Mutating a minibinder against a KRR1 KH domain protein

The target is the KRR1 small subunit processome component second KH domain-containing protein from unclassified Candidatus Micrarchaeota.

Target sequence: MGLLVVSPRRVAALKSAREKIEEATGVKVEVKDDGSVSFAGDEGAAWTALQICRAIGYGFLPKQALKLTGDDYFLEVVDLREAFKGNEKKMKRYKARVIGEKGKAKENIQELSGAWVSIFEEDVAILGKYADLQAAKTAVYKLLEGREHATVYAFLEAKRKQGELS

Starting binder sequence: MSEKEKIKEELLRLAKEAIEEAFKTKDPEVIAETIALVMFIADEGLEEVYILAEDAMERLEKELGYEIESAQVTYDEDGGEVEVTVTLRR

Folding the sequences together gives this model.
């Protein structure tokens, strides 16, 4: 049994997914308007339900988040506030680099790595199978270090050609 | 009717209209981007609006054969620009 807090802006998505999460995990899920989420049920299943709700809270679609019921999907979060020590200008600039013009950087990272990327508030969340997720996470960090987009895409392409990604 | 309920009803009406106009284009990318924008509006805690978007995703798959695999709207505070990223699978 645990408690999670998500942005109130994600409550609609959580409420829409509540029954599917309960069906998939066997865990009772309560979503409050303030973004508080509580879980009641088997401890292992409650952990899974919590991770699904976390993913929805970070901006993933419920259908994406539900992949976490599988043993082969993972969720990791890159905290921009910590990465840039709260420097708002850098946070905005490097967040914009991860999105890219017309969302193209985010789209390319997703296509080349096989993992999903969500930019929500000051976080970059990554959801995918382990190898895909690690490659996408590395790509995100390279962008946060100031590397050129083309260099980052070449890194991911090399991983794909070596058969290291899904 | 409260001010909140009046705003909710107007947003529902606008979301329904936007979805229907998008489907008239028969362009799966336009439809998917519209659905993503409707979900973004629902991020203000409007569950009924979110359900409209989910119903539209099902309709897109049934009528045009495309599944939305991912969708997100991001907002750049500096420029006031909205970026819509969607991926479709046939």
């Amino acid at each position: 049994m645990g408690l999670l807090v998500v942005s109130p802006r994600r409550v609609a998505a959580l409420k829409s997914a509540r029954e599917k999460i309960e069906e998939a995990t066997g865990v009772k899920v309560e979503v409050k308007d303030d973004g508080s989420v509580s879980f009641a049920g088997d401890e292992g299943a409650a952990w899974t339900a919590l991770q699904i709700c976390r993913a929805i809270g970070y901006g993933f679609l419920p259908k994406q988040a539900l992949k976490l019921t599988g043993d082969d999907y993972f969720l990791e979060v890159v905290d921009l506030r910590e990465a840039f020590k709260g420097n708002e200008k850098k946070m905005k600039r490097y967040k914009a680099r991860v999105i890219g013009e017309k969302g193209k950087a985010k789209e390319n990272i997703q296509e080349l790595s096989g993992a999903w990327v969500s930019i929500f508030e000051e976080d970059v969340a990554i959801l995918g199978k382990y190898a895909d997720l690690q490659a996408a996470k590395t790509a995100v960090y390279k962008l946060l270090e100031g590397r050129e987009h083309a260099t980052v895409y070449a890194f991911l392409e090399a991983k794909r050609k070596q058969g290291e990604l899904s | 009717m409260s001010e909140k309920e009046k705003i909710k009803e107007e947003l529902l009406r606008l979301a329904k209209e936007a979805i229907e106009e998008a489907f008239k284009t028969k362009d799966p990318e336009v439809i998917a981007e519209t659905i993503a924008l409707v979900m973004f509006i629902a991020d203000e805690g409007l569950e009924e609006v979110y359900i409209l978007a989910e119903d539209a995703m099902e309709r897109l798959e049934k009528e045009l054969g495309y599944e939305i695999e991912s969708a997100q709207v991001t907002y750049d505070e500096d420029g006031g620009e909205v970026e819509v990223t969607v991926t479709l699978r046939r």

All structures and mutation effects here are computed predictions, not experimental measurements.

Step 1. E69→R reverses a charge on the binder's first strand, where the glutamate only grazes target L61, Q64 and W116. The variant is predicted to bind more weakly, so the starting design remains the reference, the best design so far. R69 hydrogen-bonds to target Q64 through its backbone, but binder D43 loses its salt bridge to target R10, and binder Q72 lets go of target S118. These distant losses may outweigh the gains.

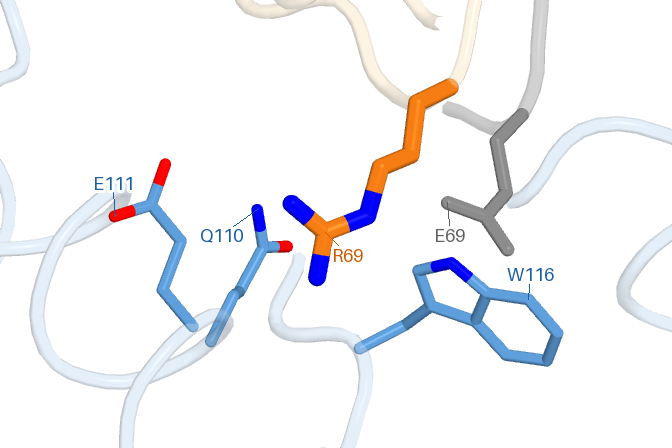
Binder E69→R with target Q110, E111 and W116, showing the old side chain in gray, the new one in orange and target residues in blue. Here and below, any dashes link polar atoms that lie close in one sampled model; some don't hold up in repeat predictions, and the text doesn't count them.

Step 2. Q72→E alters a first-strand glutamine that rests against target K106 and S118 and hydrogen-bonds to S118 and the I119 backbone. The mutation is predicted to be strongly deleterious, and no reliable bound arrangement emerges. Glutamate has nearly the same shape but lacks the amide's hydrogen-bond donor, which this site probably needs.

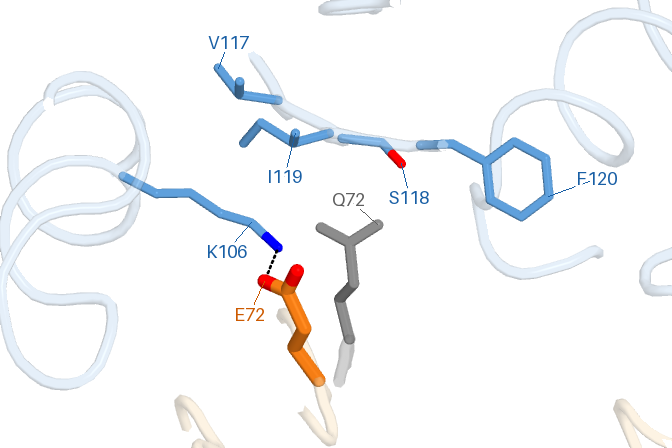
Binder Q72→E with target K106, S118, I119 and F120.

Step 3. D43→E lengthens an acid on the binder's second helix that lies against target R9 and forms a salt bridge with R10. Predicted binding is improved, and this variant becomes the reference. E43 pairs with both target arginines, although binder E77 loses its salt bridge to target K92. The extra methylene likely lets the carboxylate reach both positive charges more easily.

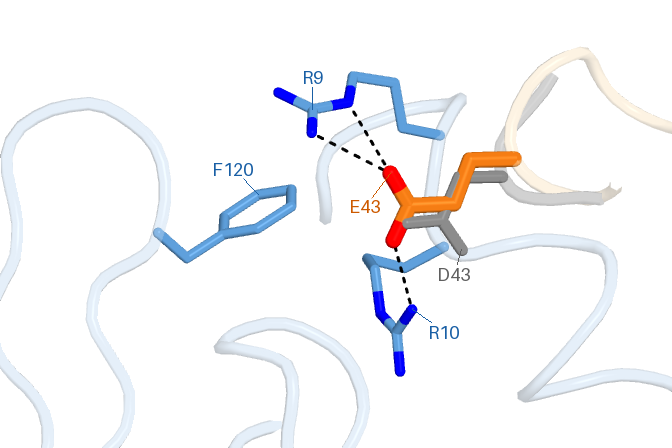
Binder D43→E with target R9, R10 and F120.

Step 4. E69→D shortens a first-strand residue whose backbone, in the new reference, hydrogen-bonds to target Q64. The result is inferior by the score and is set aside. D69 keeps that bond and adds one to target W116, but binder Q72, D78 and E83 lose their packing against target S118, K92 and K102, respectively. The local gain seems to come with a looser fit elsewhere.

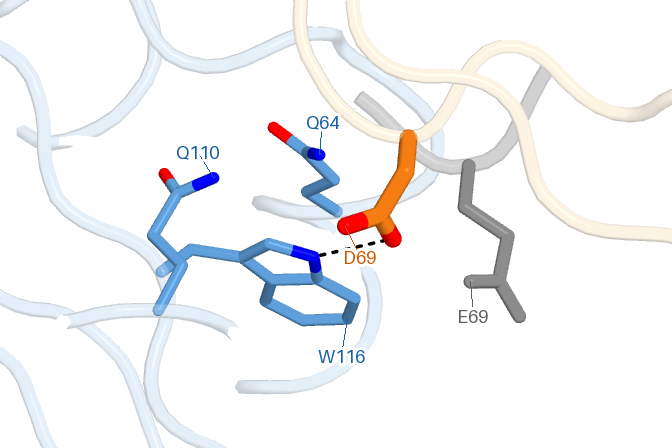
Binder E69→D with target Q64, Q110 and W116.

Step 5. The mutations are E47→M + E67→R + D76→G. Binder E47, on the third helix, leans on target K15; on the first strand, binder E67 forms a salt bridge with target K63, and binder D76 brushes target K92. The combination is expected to hurt greatly, and the complex cannot be modelled with confidence. Repulsion between the new arginine and target K63 is plausible, as is a strand loosened by glycine, but neither effect is isolated.

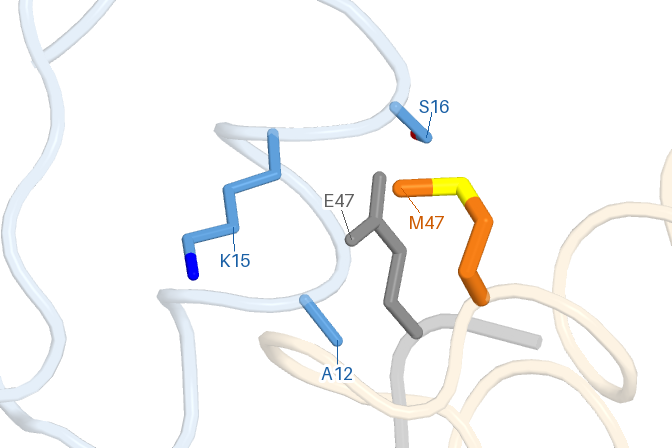
Binder E47→M, overlaid on the reference pose, with target A12, K15 and S16.

Step 6. T85→N replaces a second-strand threonine that sits against target G103 and K106 and hydrogen-bonds to the lysine. Predicted binding is reduced, and the reference stands. N85 still touches target G103 but leaves K106, while binder Q72 loses its hold on target S118. In this background, asparagine apparently finds no polar partner to replace the one it gives up.

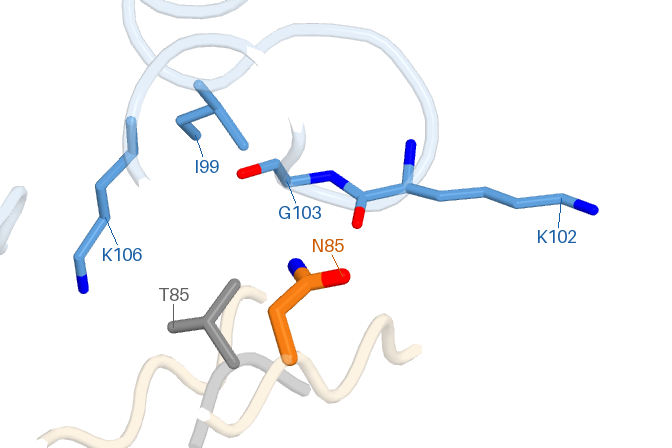
Binder T85→N with target I99, K102, G103 and K106.

Step 7. E47→W + E67→D + Q72→D changes the binder residues that meet target K15, K63 and the S118–I119 segment, respectively. This variant is far inferior by the score. W47 lies against target A12 and K15, D67 keeps the salt bridge to target K63, and D72 trades the glutamine's hydrogen bonds for a salt bridge to target K106. Step 2 makes the acid at position 72 the leading suspect, though the other mutations may contribute.

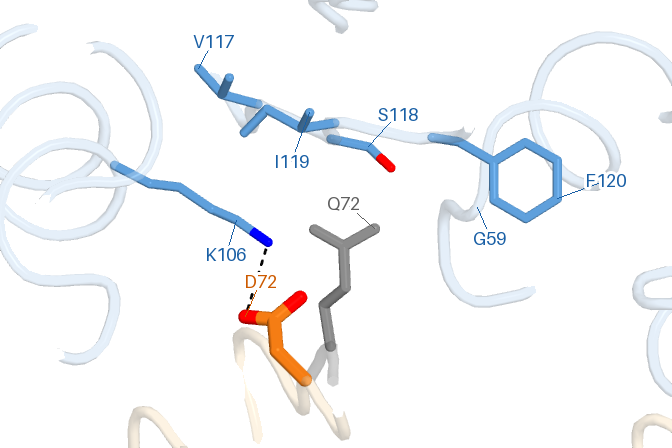
Binder Q72→D with target K106, S118, I119 and F120.

Step 8. In E54→M + S70→D + V73→I, the third-helix glutamate hydrogen-bonds to target S16, the first-strand serine skims target L61, Q64, Q110 and W116, and the valine has no lasting target contact. The set is predicted to be roughly neutral and is not kept. D70 hydrogen-bonds to target Q64 and Q110, pairs with K106 and touches W116. Binder M54 and I73 engage nothing steadily, and binder T85 loses its hydrogen bond to target K106, so gains and losses may cancel.

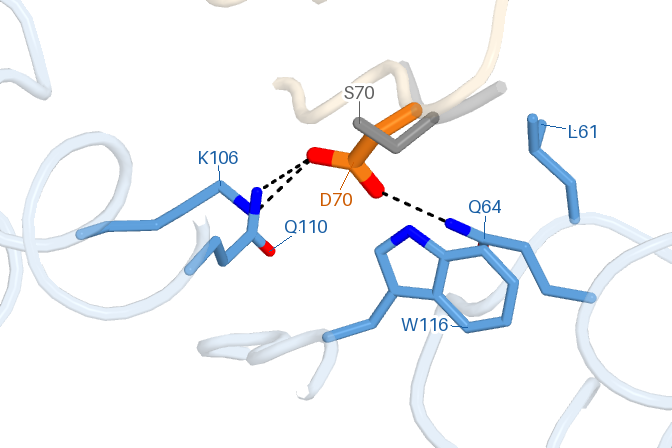
Binder S70→D with target L61, Q64, K106, Q110 and W116.

Step 9. A71→Y puts a large ring on the first strand, where alanine only just reaches target L61. The mutation is expected to hurt. Y71 settles against target L61 and its backbone bonds to K106, but the hydrogen bonds from binder I68 to target K63 and from binder Q72 to target S118 disappear. The added bulk probably nudges the strand out of place.

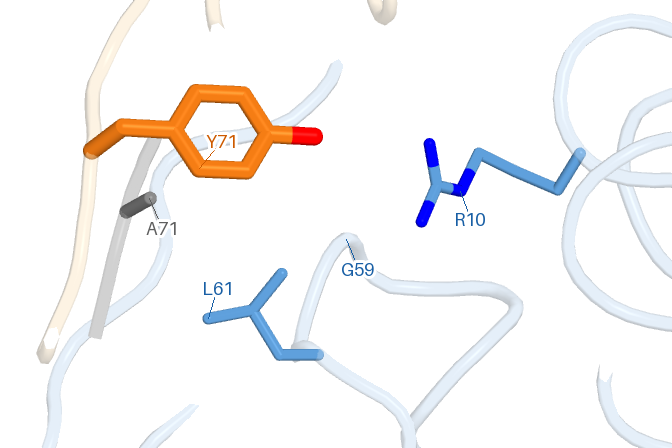
Binder A71→Y with target R10, G59 and L61.

Step 10. T74→W puts a large ring farther along that strand, where threonine touches only target I99. The variant is predicted to bind more tightly and becomes the reference. W74 spreads across target I99, G103, K106 and I119 and hydrogen-bonds to the I119 backbone, while binder T85 gains a hydrogen bond to target E107. The indole likely suits this patch because it combines a broad nonpolar face with an NH donor.

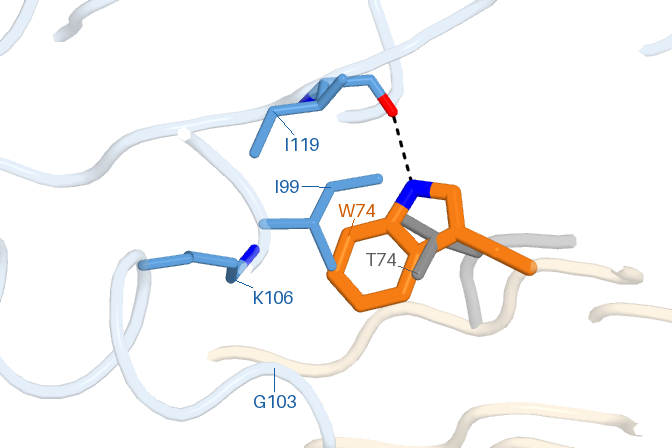
Binder T74→W with target I99, G103, K106 and I119.

Step 11. E43→D restores the shorter acid where glutamate pairs with target R9 and R10. Predicted binding is sharply reduced, so E43 stays. D43 pairs only with target R9, and binder W74 loses both its packing and its hydrogen bond with target I119. This agrees with step 3 and suggests that reach at position 43 also affects how distant parts of the binder sit.

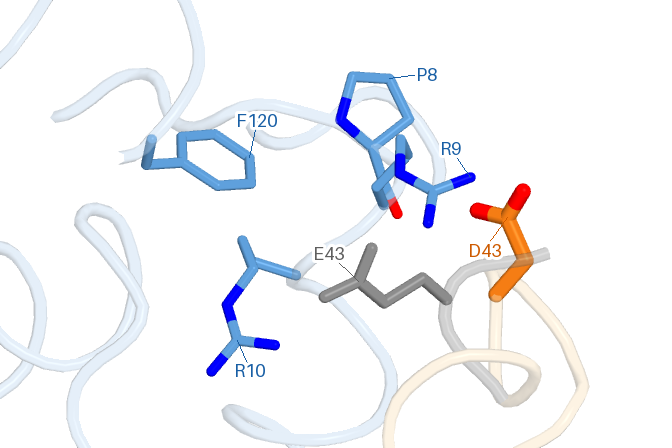
Binder E43→D with target P8, R9, R10 and F120.

Step 12. E43→D + I51→R + E69→A combines the same shortening with mutations of a third-helix isoleucine that grazes target S16 and the glutamate whose backbone bonds to target Q64. Together they are predicted to be highly deleterious. Here D43 keeps both salt bridges, R51 rests on target S16 and A69 retains the backbone bond, so local contacts do not explain the result. Lost hydrogen bonds from binder I68 to target K63 and from binder W74 to target I119 may matter more.

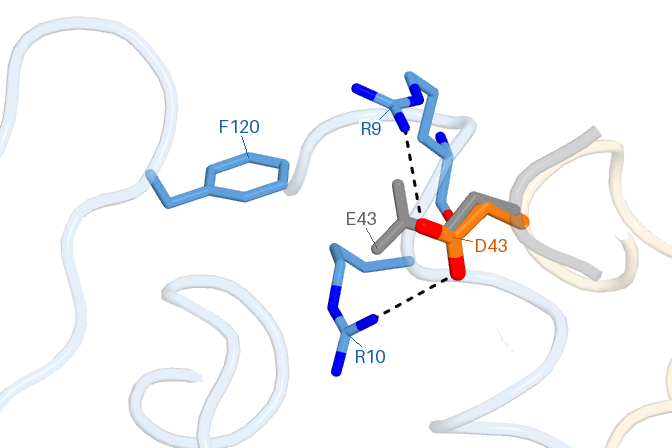
Binder E43→D beside target R9, R10 and F120.

Step 13. G45→E adds a side chain in the loop after the binder's second helix, where glycine lightly touches target A12. The variant is predicted to bind much more weakly. E45 finds no stable partner, and binder E43, Y50 and Q72 lose interactions with target R10, P62 and K106, respectively. Glycine allows backbone angles that other residues disfavor, which this loop may need to position the flanking helices.

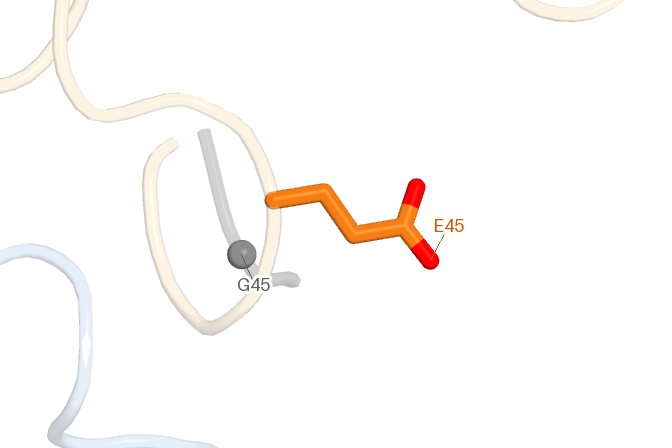
Binder G45→E, with no target residue near enough to draw.

Step 14. I51→K places a positive charge on the third helix, where isoleucine has only marginal contact with target S16. By the score, the variant is markedly inferior. K51 makes no sustained target contact, binder Y50 leaves target P62, and binder I68 loses its backbone bond to target K63. Binder E47 gains a salt bridge with target K15 but also nears the like charge of target D33. The isoleucine may support the binder's own packing, which would also fit step 12.

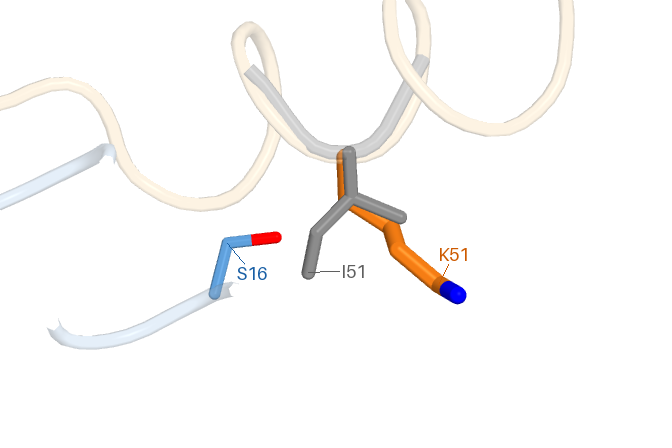
Binder I51→K with target S16.

Step 15. E69→D + E81→K + T85→N spans both binder strands. The E69 backbone bonds to target Q64, binder E81 has no steady target partner, and binder T85 touches target K106 and E107, hydrogen-bonding to the latter. The combination is predicted to be beneficial and becomes the reference. D69 adds packing and hydrogen bonds with target W116, N85 bonds to target E107 and the K102 backbone, and binder K81 remains unengaged. E69→D and T85→N were each inferior alone, before binder W74 was present, so their effects probably depend on context. No single mutation can take the credit.

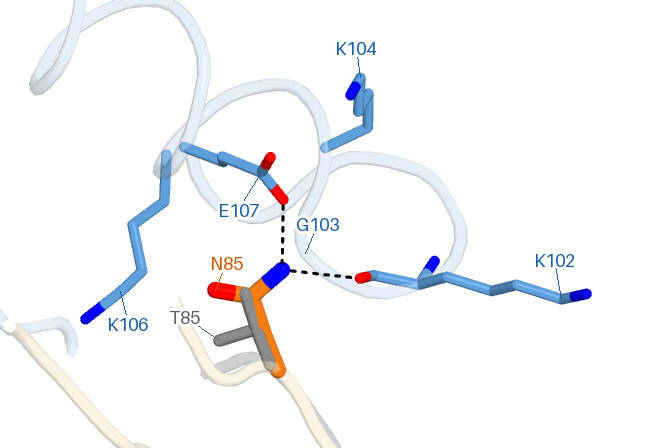
Binder T85→N with target K102, G103, K106 and E107.

Step 16. E54→K + Q72→E + W74→T replaces the glutamate bonded to target S16, the glutamine bonded to target K106, S118 and I119, and the tryptophan covering target I99, G103 and K106. Predicted binding is greatly reduced, with no trustworthy placement of the binder. Steps 2 and 10 suggest that both strand mutations cost something, while the role of E54→K cannot be separated.

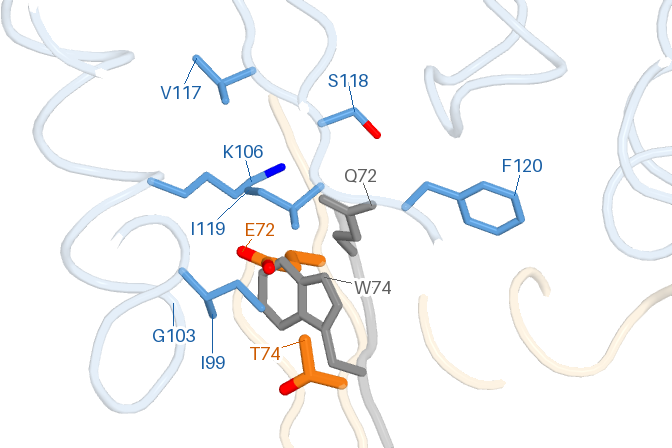
Binder Q72→E + W74→T, overlaid on the reference pose, with target I99, G103, K106, S118 and I119.

Step 17. E43→D + W74→T + N85→T restores starting residues at the positions that meet target R9 and R10, the I99 patch, and K102, G103 and E107. This is expected to hurt substantially, and the reference is unchanged. D43 contacts target R9 but forms no salt bridge, T74 reaches only target I99, and T85 touches target G103 and E107 without hydrogen bonds. New contacts from binder F40 and E44 apparently fail to make up for the combined losses.

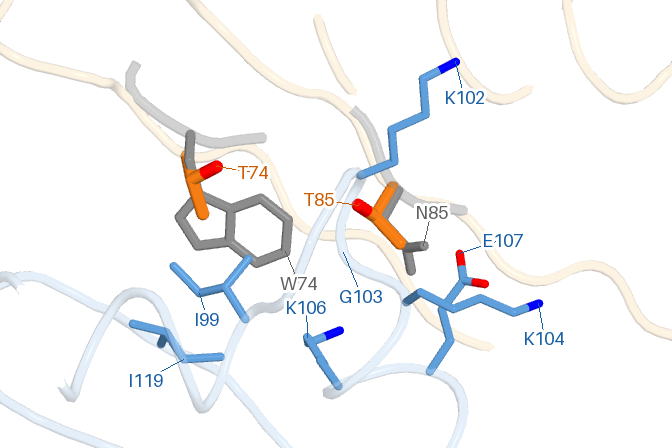
Binder W74→T + N85→T with target I99, K102, G103, K106, E107 and I119.

The best design overall comes from step 15 and carries D43→E + E69→D + T74→W + E81→K + T85→N. It is far superior to the starting design by the score, and its interface is modelled with confidence.

Final binder sequence: MSEKEKIKEELLRLAKEAIEEAFKTKDPEVIAETIALVMFIAEEGLEEVYILAEDAMERLEKELGYEIDSAQVWYDEDGGKVEVNVTLRR

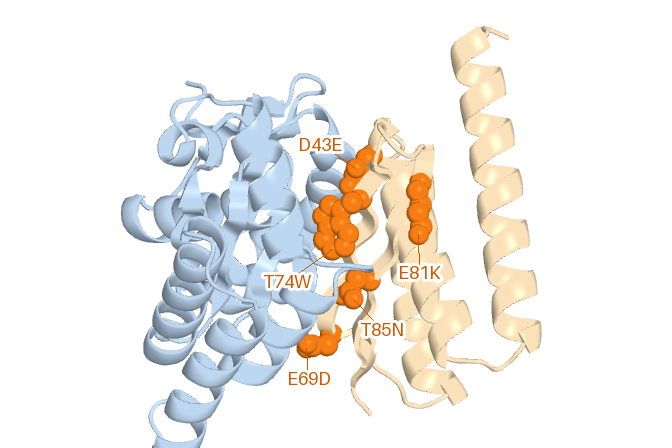
The final complex, with the target in pale blue, the binder in pale orange and side chains that differ from the start as orange spheres.

The predictions favor a binder whose first strand carries much of the interface. Position 72 does best as glutamine, a neutral amide that bonds to target K106, S118 and the I119 backbone. Position 74 does best as tryptophan, covering target I99, G103 and K106 while also bonding to the I119 backbone. On the second helix, position 43 favors glutamate, an acid long enough to pair readily with target R9 and R10.

Around this core, the models place binder M39 on target L61, binder Y50 on target A12, A13, S16 and P62, binder E67 and the I68 backbone at target K63, and binder D78 at target K92. The short polar binder residues D69 and N85 are favored only as tested, together with K81 in a design that already has W74.

The predictions argue against an acid at binder position 72, aspartate at 43, tyrosine at 71, arginine at 69, a positive charge at 51 and glutamate in place of G45. They also warn against judging a mutation by its own new contacts, since residues that hardly meet the target can still decide whether interactions elsewhere survive.